An arginine on a helix of the target, an Rrf2 family transcriptional regulator from an unclassified Treponema, offers a binder both a positive charge and hydrogen-bonding partners. Around it lie a short strand, loops bearing leucines, and helical serines and aspartates.

The target sequence is: MVSAGTKYGLRFAVELAIRWGEGPIDAASAAKKRGIPESYLRKIASALRKTGLVAADRGQAGGYRLNLPPSSISVLDIYDALETPGSVPAGKPDPVDACWESFERELRERLGGTSLEDIARSFPEGPSDWNI

The starting binder is a nanobody of 122 residues: QVQLVESGGGVVQAGGSLRLSCAASGSNVIINLMAWYRQAPGNVRRLVAAISLDERIKNYEDSVRGRFTISRDNAENTVSLQMNSLKPEDTAIYYCNVAYDDEDTGGSGSSWGQGTQVTVSS

Structure prediction before any mutation:
Amino acid sequence: MVSAGTKYGLRFAVELAIRWGEGPIDAASAAKKRGIPESYLRKIASALRKTGLVAADRGQAGGYRLNLPPSSISVLDIYDALETPGSVPAGKPDPVDACWESFERELRERLGGTSLEDIARSFPEGPSDWNI
Amino acid sequence: QVQLVESGGGVVQAGGSLRLSCAASGSNVIINLMAWYRQAPGNVRRLVAAISLDERIKNYEDSVRGRFTISRDNAENTVSLQMNSLKPEDTAIYYCNVAYDDEDTGGSGSSWGQGTQVTVSS
């Protein structure tokens, strides 16, 4: 349902959120901290940069930071940046397709209701002051 | 570098509407994210709305959802904020913000407008 690349992308975005306000974060350091395989890192960073959610200071080899406050970035934003849209219906309506569409809508609502700040607050090393 | 020109602020009565506009200019940049922030007297600057280049990200502060609409014109690199059903608590300086990739350096950048005053009277 959710690709490994998307799960790792969320880990990367959450690490940037945990360290919000500390300036650009070294991508390899973030990947090591959050257990992200280096093979995924370039694709994750590229996808998140294309959305404007993440900035890469001095190019992709440099540090990374969020362009919006963590409270303003949802898990859905990360999901949409990294997941390929689902299949197109075969033309005729089918109750099975309607069932799947209902599940996907519920998933999207749940993902949209959780911010990076919400997740970052579960980590003890996160900032105690989120008023930035 | 990206230069920003904001317009559309002013004084309006509660219940009224305003449309803010911000034009971005710069050579060899891709403007990935455009946003509006606001700062009321004595408060920190807070995000109001943001919109991505492909419009898949369109985020609003809870207090403005349903009343404000962010949109962008990618041909003109212009972001707009349609503000309806305005309330006195919407009174603030509104700032345009963009995040961009610089195609010449391969790095990212950010620019802020100078701000435009919105005043909503009772």
């Amino acid at each position: 349902m959710v690709s490994a690349g998307t799960k790792y992308g969320l880990r990367f975005a959450v690490e940037l959120a945990i360290r919000w306000g500390e300036g650009p974060i070294d991508a390899a350091s973030a990947a090591k901290k959050r257990g992200i395989p280096e093979s995924y890192l370039r694709k994750i960073a590229s996808a998140l940069r294309k959305t404007g959610l993440v900035a890469a200071d001095r190019g992709q080899a440099g540090g990374y930071r969020l362009n919006l406050p963590p409270s303003s970035i949802s898990v859905l934003d990360i999901y949409d940046a990294l997941e390929t849209p689902g299949s197109v219906p075969a033309g005729k309506p089918d109750p099975v397709d309607a069932c799947w569409e209902s599940f996907e809508r519920e998933l999207r609502e749940r993902l949209g209701g959780t911010s990076l700040e919400d997740i970052a607050r579960s980590f003890p090393e996160g900032p105690s002051d989120w008023n930035i | 570098q990206v230069q920003l020109v904001e317009s559309g602020g002013g004084v309006v009565q509660a219940g009224g509407s305003l449309r803010l506009s911000c034009a971005a200019s710069g050579s060899n940049v891709i403007i990935n994210l455009m946003a509006w922030y606001r700062q009321a007297p004595g408060n920190v600057r807070r995000l109001v709305a943001a919109i991505s280049l492909d419009e898949r990200i369109k985020n609003y502060e809870d207090s403005v959802r349903g009343r404000f609409t962010i949109s962008r014109d990618n041909a003109e690199n212009t972001v707009s904020l349609q503000m309806n059903s305005l309330k006195p608590e919407d009174t603030a300086i509104y700032y345009c913000n963009v995040a961009y990739d610089d195609e010449d350096t391969g790095g990212s950048g950010s620019s802020w407008g100078q701000g435009t005053q919105v005043t909503v009277s009772s």

Numbering runs sequentially along each chain and follows no antibody scheme. All structures and outcomes here are computed, and none is measured in an experiment.

At the start, the binder's CDR3 loop forms a salt bridge from Asp101 to that arginine, Arg49, and runs alongside the target strand. CDR2 reaches target Ser72, Asp77 and Asp80, while binder Leu33, Leu47 and Ala50 gather around target Leu68.

The variant with alanine in place of Ser108, set against the starting design, is predicted to be a weaker binder. This CDR3 serine hydrogen-bonds to the backbone of target Ala56 through both its main chain and its hydroxyl. Alanine still touches target Ala55 but loses those bonds, suggesting that the hydroxyl helps hold the loop against the strand.

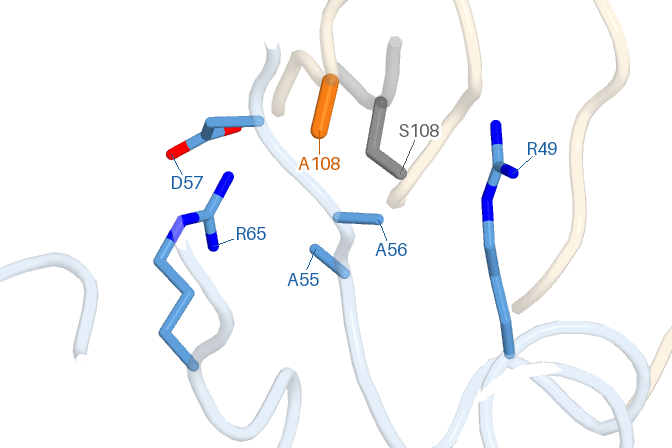
Alanine (orange) in place of Ser108 (gray), with target residues including Arg49, Ala55 and Ala56 in blue. Dashes in these pictures mark polar contacts in a single prediction; the text counts only contacts that most of the models share.

Predicted binding, given tyrosine in place of Ile57 and phenylalanine in place of Asn59, rises. In CDR2, the tyrosine keeps isoleucine's contacts with target Leu53 and Asp77, trades Thr51 for Leu68, and hydrogen-bonds to the Ser72 backbone. The phenylalanine rests on target Ser72, giving up asparagine's bonds to Ser72 and Asp77. Neither change can be credited alone, and both are carried forward.

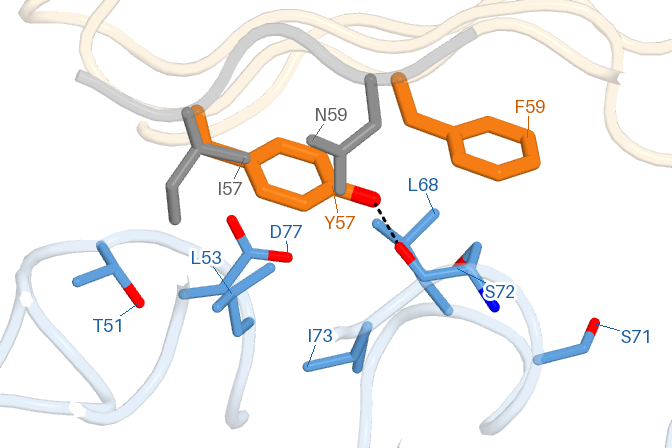
Tyrosine in place of Ile57 and phenylalanine in place of Asn59, with target Leu53, Leu68, Ser72 and Asp77.

Threonine in place of Tyr57, together with leucine in place of Gly106, strongly disfavors modelled binding. Threonine loses the tyrosine's contacts and only grazes target Thr51. In CDR3, the leucine engages target Arg58, whereas glycine bonds to Arg49. The binder shifts, and its Phe59 moves onto the patch the tyrosine has vacated, apparently without making up for it.

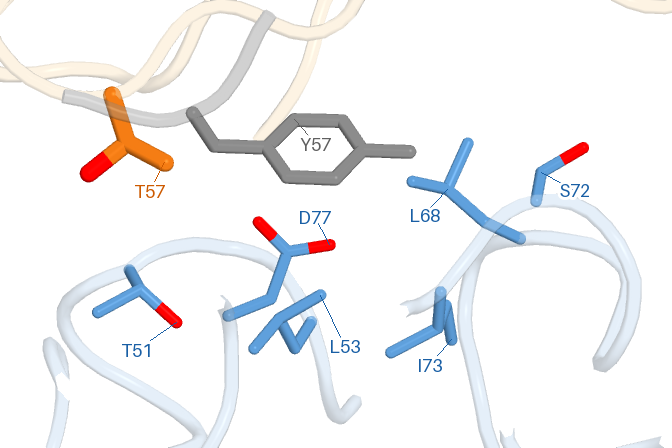
Threonine in place of Tyr57, with target Thr51, Leu53, Leu68 and Ser72.

With glutamate in place of the binder's Leu53 and asparagine in place of Phe59, binding is expected to be weaker. Neither residue at binder position 53 makes a lasting contact with the target. Asparagine exchanges the ring's contact with target Ser72 for a hydrogen bond to its backbone. That may be a poor trade, though the added charge could also matter.

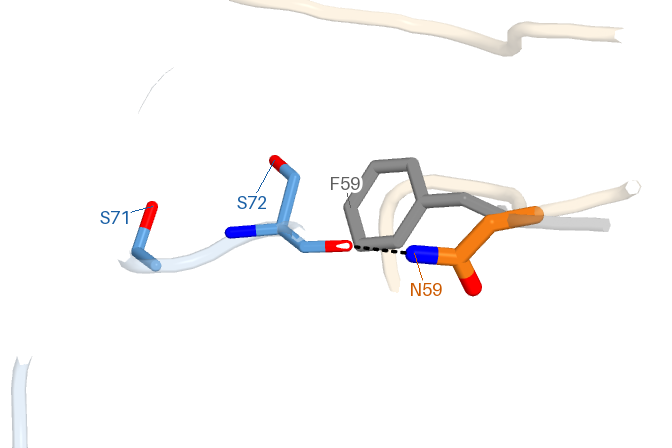
Asparagine in place of Phe59, with target Ser71 and Ser72.

Consider tyrosine in place of Gly107: predicted binding improves. Glycine offers a backbone hydrogen bond to target Arg49, whereas tyrosine lies against target Asp57 and Arg58. The surface covered by the ring seems to outweigh the bonds to Arg49 lost here and at binder Ser108. This change joins the best design so far.

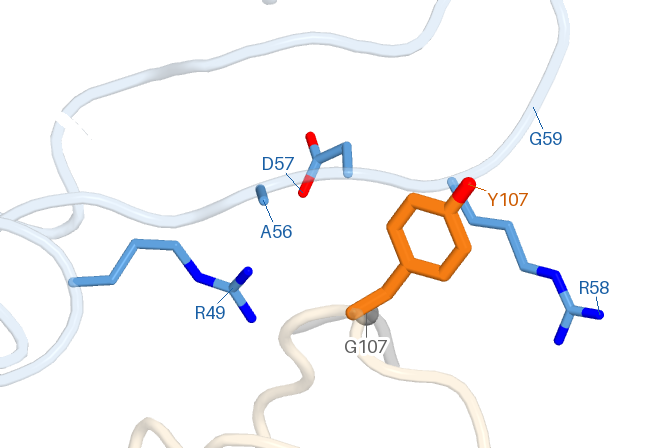
Tyrosine in place of Gly107, with target Arg49, Asp57 and Arg58.

Carrying threonine in place of both Tyr107 and Ser108, the binder forms a modelled interaction weaker than that of the best design so far. Thr107 touches target Arg58 but no longer Asp57. Thr108 preserves the hydrogen bonds to target Ala56, though it fits less closely against that residue. The missing ring is a plausible cause, but the two effects cannot be separated.

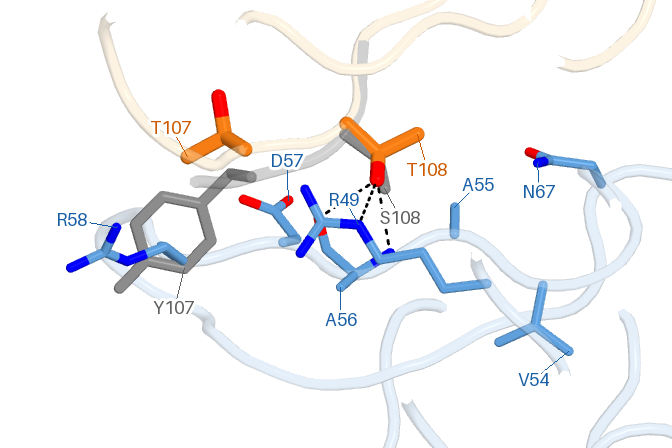
Threonine in place of both Tyr107 and Ser108, with target Ala55, Ala56, Asp57 and Arg58.

The variant with glutamine in place of Leu33 and methionine in place of Phe59 is predicted to be a far weaker binder than the best design so far. In CDR1, glutamine keeps leucine's contacts with target Gly52 and Leu68 and adds a bond to the Gly52 backbone. Methionine still meets target Ser72. The contacts do not explain so large a loss, although burying a polar amide beside a leucine may be costly.

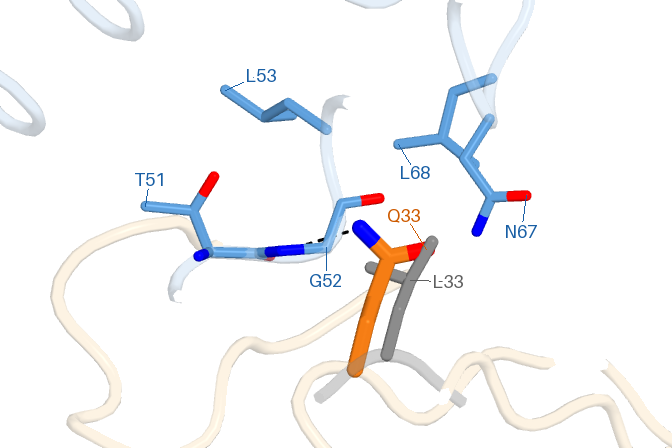
Glutamine in place of Leu33, with target Gly52 and Leu68.

Computed binding, given leucine in place of Tyr57, drops. Leucine retains target Leu53 and Asp77 as neighbours, but falls short of Leu68 and has no hydroxyl to bond with Ser72. Because this change comes alone, it suggests that tyrosine's reach and polar tip supply something that a hydrophobic side chain by itself does not.

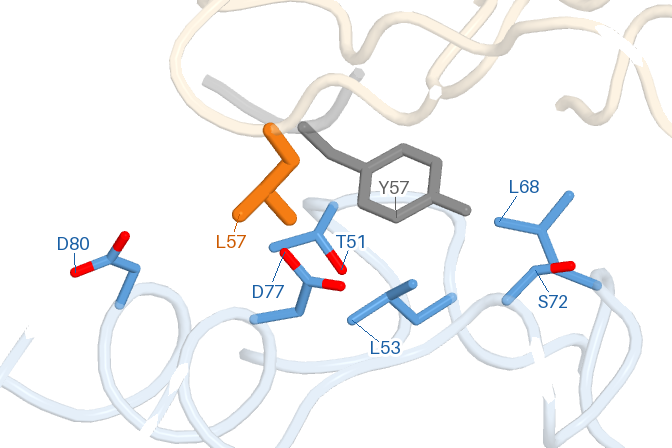
Leucine in place of Tyr57, with target Leu53, Leu68, Ser72 and Asp77.

Arginine in place of Ala50, within CDR2, strongly disfavors predicted binding. Like alanine, it touches target Leu68, and it adds a salt bridge to Asp77 and a bond to the Ser72 backbone. Meanwhile, binder Tyr57 loses its hold on target Leu53, Leu68 and that same backbone. The long arginine appears to crowd out a neighbour worth more than its own new contacts.

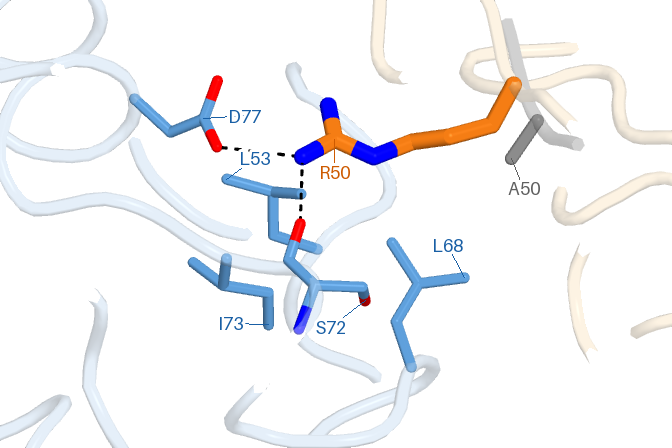
Arginine in place of Ala50, with target Leu68, Ser72 and Asp77.

With isoleucine in place of Tyr57 and serine in place of Tyr107, modelled binding is much weaker. Isoleucine regains target Thr51 but forfeits Leu68 and the bonds to Ser72, while serine keeps target Arg58 and loses Asp57. Removing an aromatic ring from both CDR2 and CDR3 probably compounds the cost.

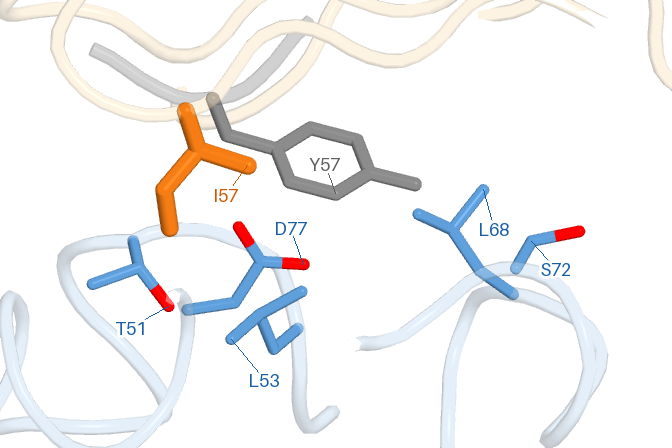
Isoleucine in place of Tyr57, with target Thr51, Leu53, Leu68 and Ser72.

Now take phenylalanine in place of Ser108: predicted binding worsens. The ring extends the contact to target Pro24, Asp57 and Arg65, and the main chain bonds to Asp57. However, serine's bonds to target Ala56 vanish, as do those from binder Asn32 and Gly106 to Arg49 and from binder Arg56 to Asp80. Covering more surface seems not to repay the disturbed hydrogen bonding.

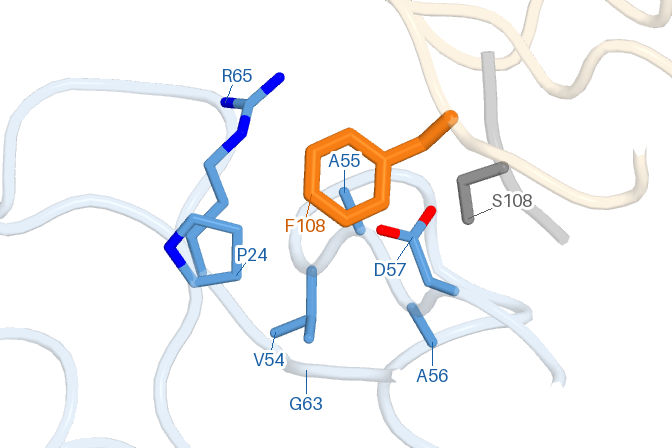
Phenylalanine in place of Ser108, with target Pro24, Ala56, Asp57 and Arg65.

Carrying phenylalanine in place of Tyr107, the binder forms a computed interaction that roughly matches that of the best design so far. Either ring lies against target Asp57 and Arg58, so the hydroxyl appears dispensable here. Tyrosine is retained.

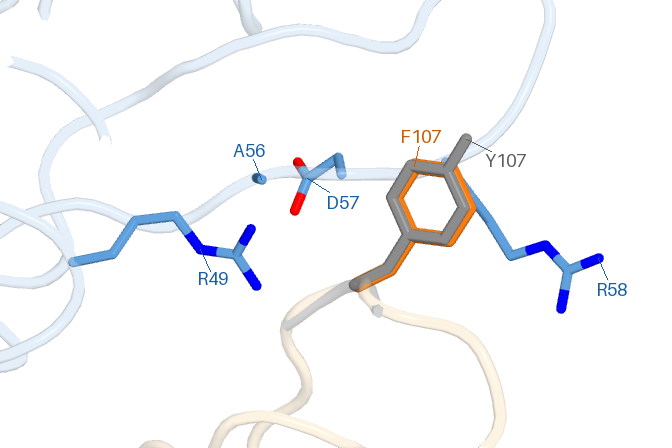
Phenylalanine in place of Tyr107, with target Asp57 and Arg58.

The variant with tyrosine in place of Asn32 and serine in place of Phe59 is expected to bind far more weakly than the best design so far. In CDR1, tyrosine leans on target Lys50 and Gly52 but lacks asparagine's bond to the Arg49 backbone. Serine scarcely reaches target Ser72, on which phenylalanine rests. Either loss could contribute.

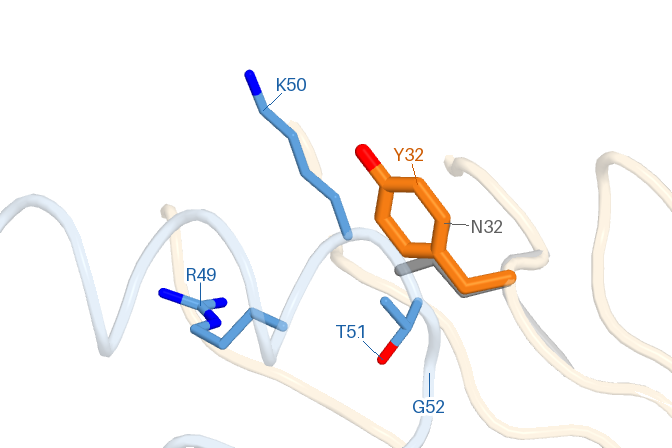
Tyrosine in place of Asn32, with target Arg49, Lys50 and Gly52.

Predicted binding, given isoleucine in place of Leu33 and asparagine in place of Ser52, rises. Isoleucine preserves the contacts with target Gly52 and Leu68. In CDR2, serine only brushes target Thr51, whereas the longer asparagine hydrogen-bonds to its backbone. Binder Asn32 also exchanges its bond to target Arg49 for contact with Gly52. The new bond may explain the gain, but neither change is tested alone. Both are kept.

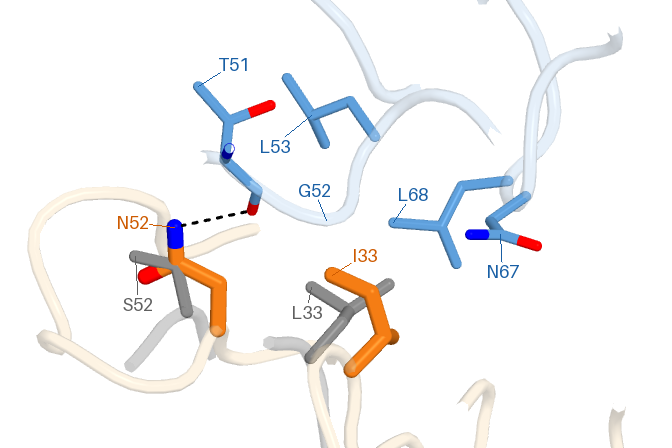
Isoleucine in place of Leu33 and asparagine in place of Ser52, with target Thr51, Gly52 and Leu68.

Phenylalanine in place of Tyr57, combined with aspartate in place of Ser108, disfavors modelled binding. Phenylalanine keeps the ring contacts but cannot hydrogen-bond to target Ser72. Aspartate gains a salt bridge with target Arg49 and still bonds to Ala56, yet loses the main-chain pairing with it. The charge pair apparently fails to offset these losses.

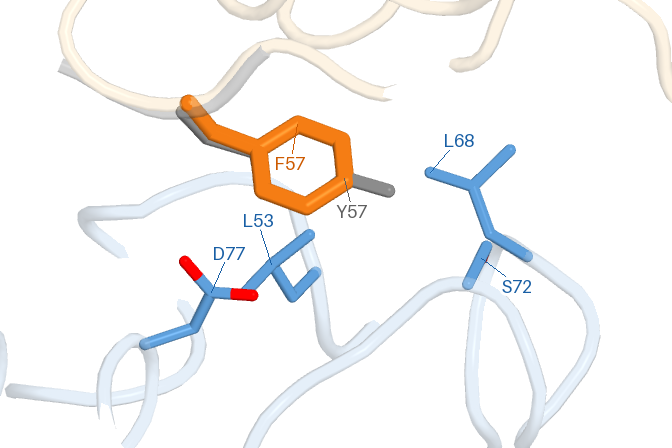
Phenylalanine in place of Tyr57, with target Leu53, Leu68, Ser72 and Asp77.

With glycine in place of Tyr57 and tyrosine in place of Asp101, predicted binding is far weaker. The binder cannot be placed reliably on the target, so its new contacts are unknown. The likely cause is the joint removal of the ring beside target Leu53 and Leu68 and the charge that pairs with Arg49.

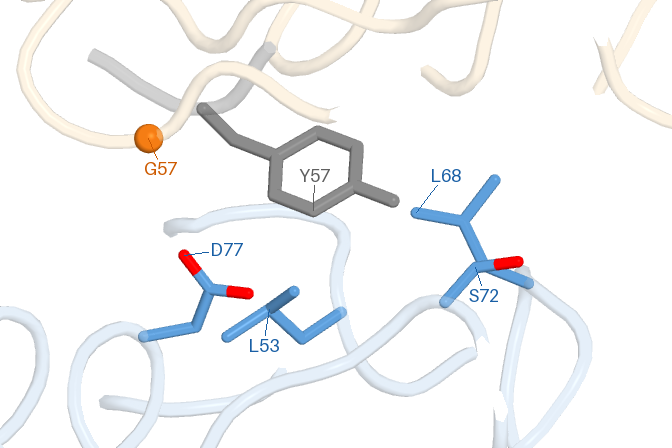
Glycine in place of Tyr57, with target Leu53, Leu68, Ser72 and Asp77.

The best design overall carries Ile33, Asn52, Tyr57, Phe59 and Tyr107. It is predicted to bind far better than the starting design, and its interface is modelled with confidence.

Its sequence is: QVQLVESGGGVVQAGGSLRLSCAASGSNVIINIMAWYRQAPGNVRRLVAAINLDERYKFYEDSVRGRFTISRDNAENTVSLQMNSLKPEDTAIYYCNVAYDDEDTGYSGSSWGQGTQVTVSS

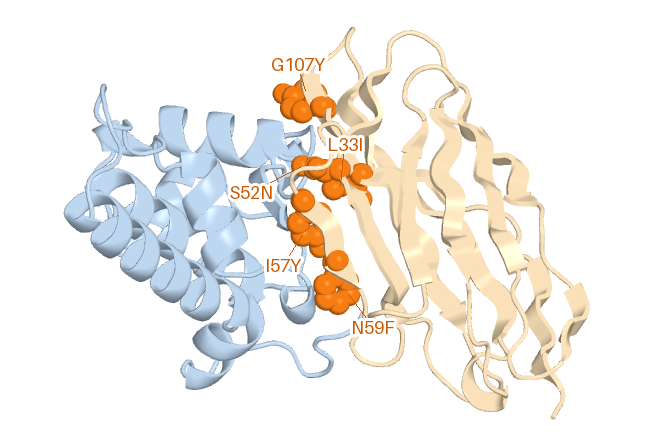
The whole final complex, with the target pale blue, the binder pale orange and the side chains that differ from the start as orange spheres.

For this target, the predictions favor an aromatic residue in each of two places. At binder position 57 they prefer tyrosine, whose ring meets target Leu53, Leu68 and Asp77 while its hydroxyl reaches Ser72. At binder position 107, either tyrosine or phenylalanine serves against target Asp57 and Arg58. Each has a small neighbour worth keeping: Ala50 appears to leave room for Tyr57, and Ser108 pairs with the target strand at Ala56.

On the evidence of paired changes only, the predictions also favor a binder with hydrophobic Ile33 against target Leu68, Asn52 bonding to target Thr51, Phe59 on target Ser72, Asn32 beside target Gly52, and acidic Asp101 facing target Arg49. They disfavor shrinking the aromatic side chains, removing the hydroxyl of Ser108, and putting bulky residues at binder positions 50 or 108, even when that bulk brings a new salt bridge or a broader contact.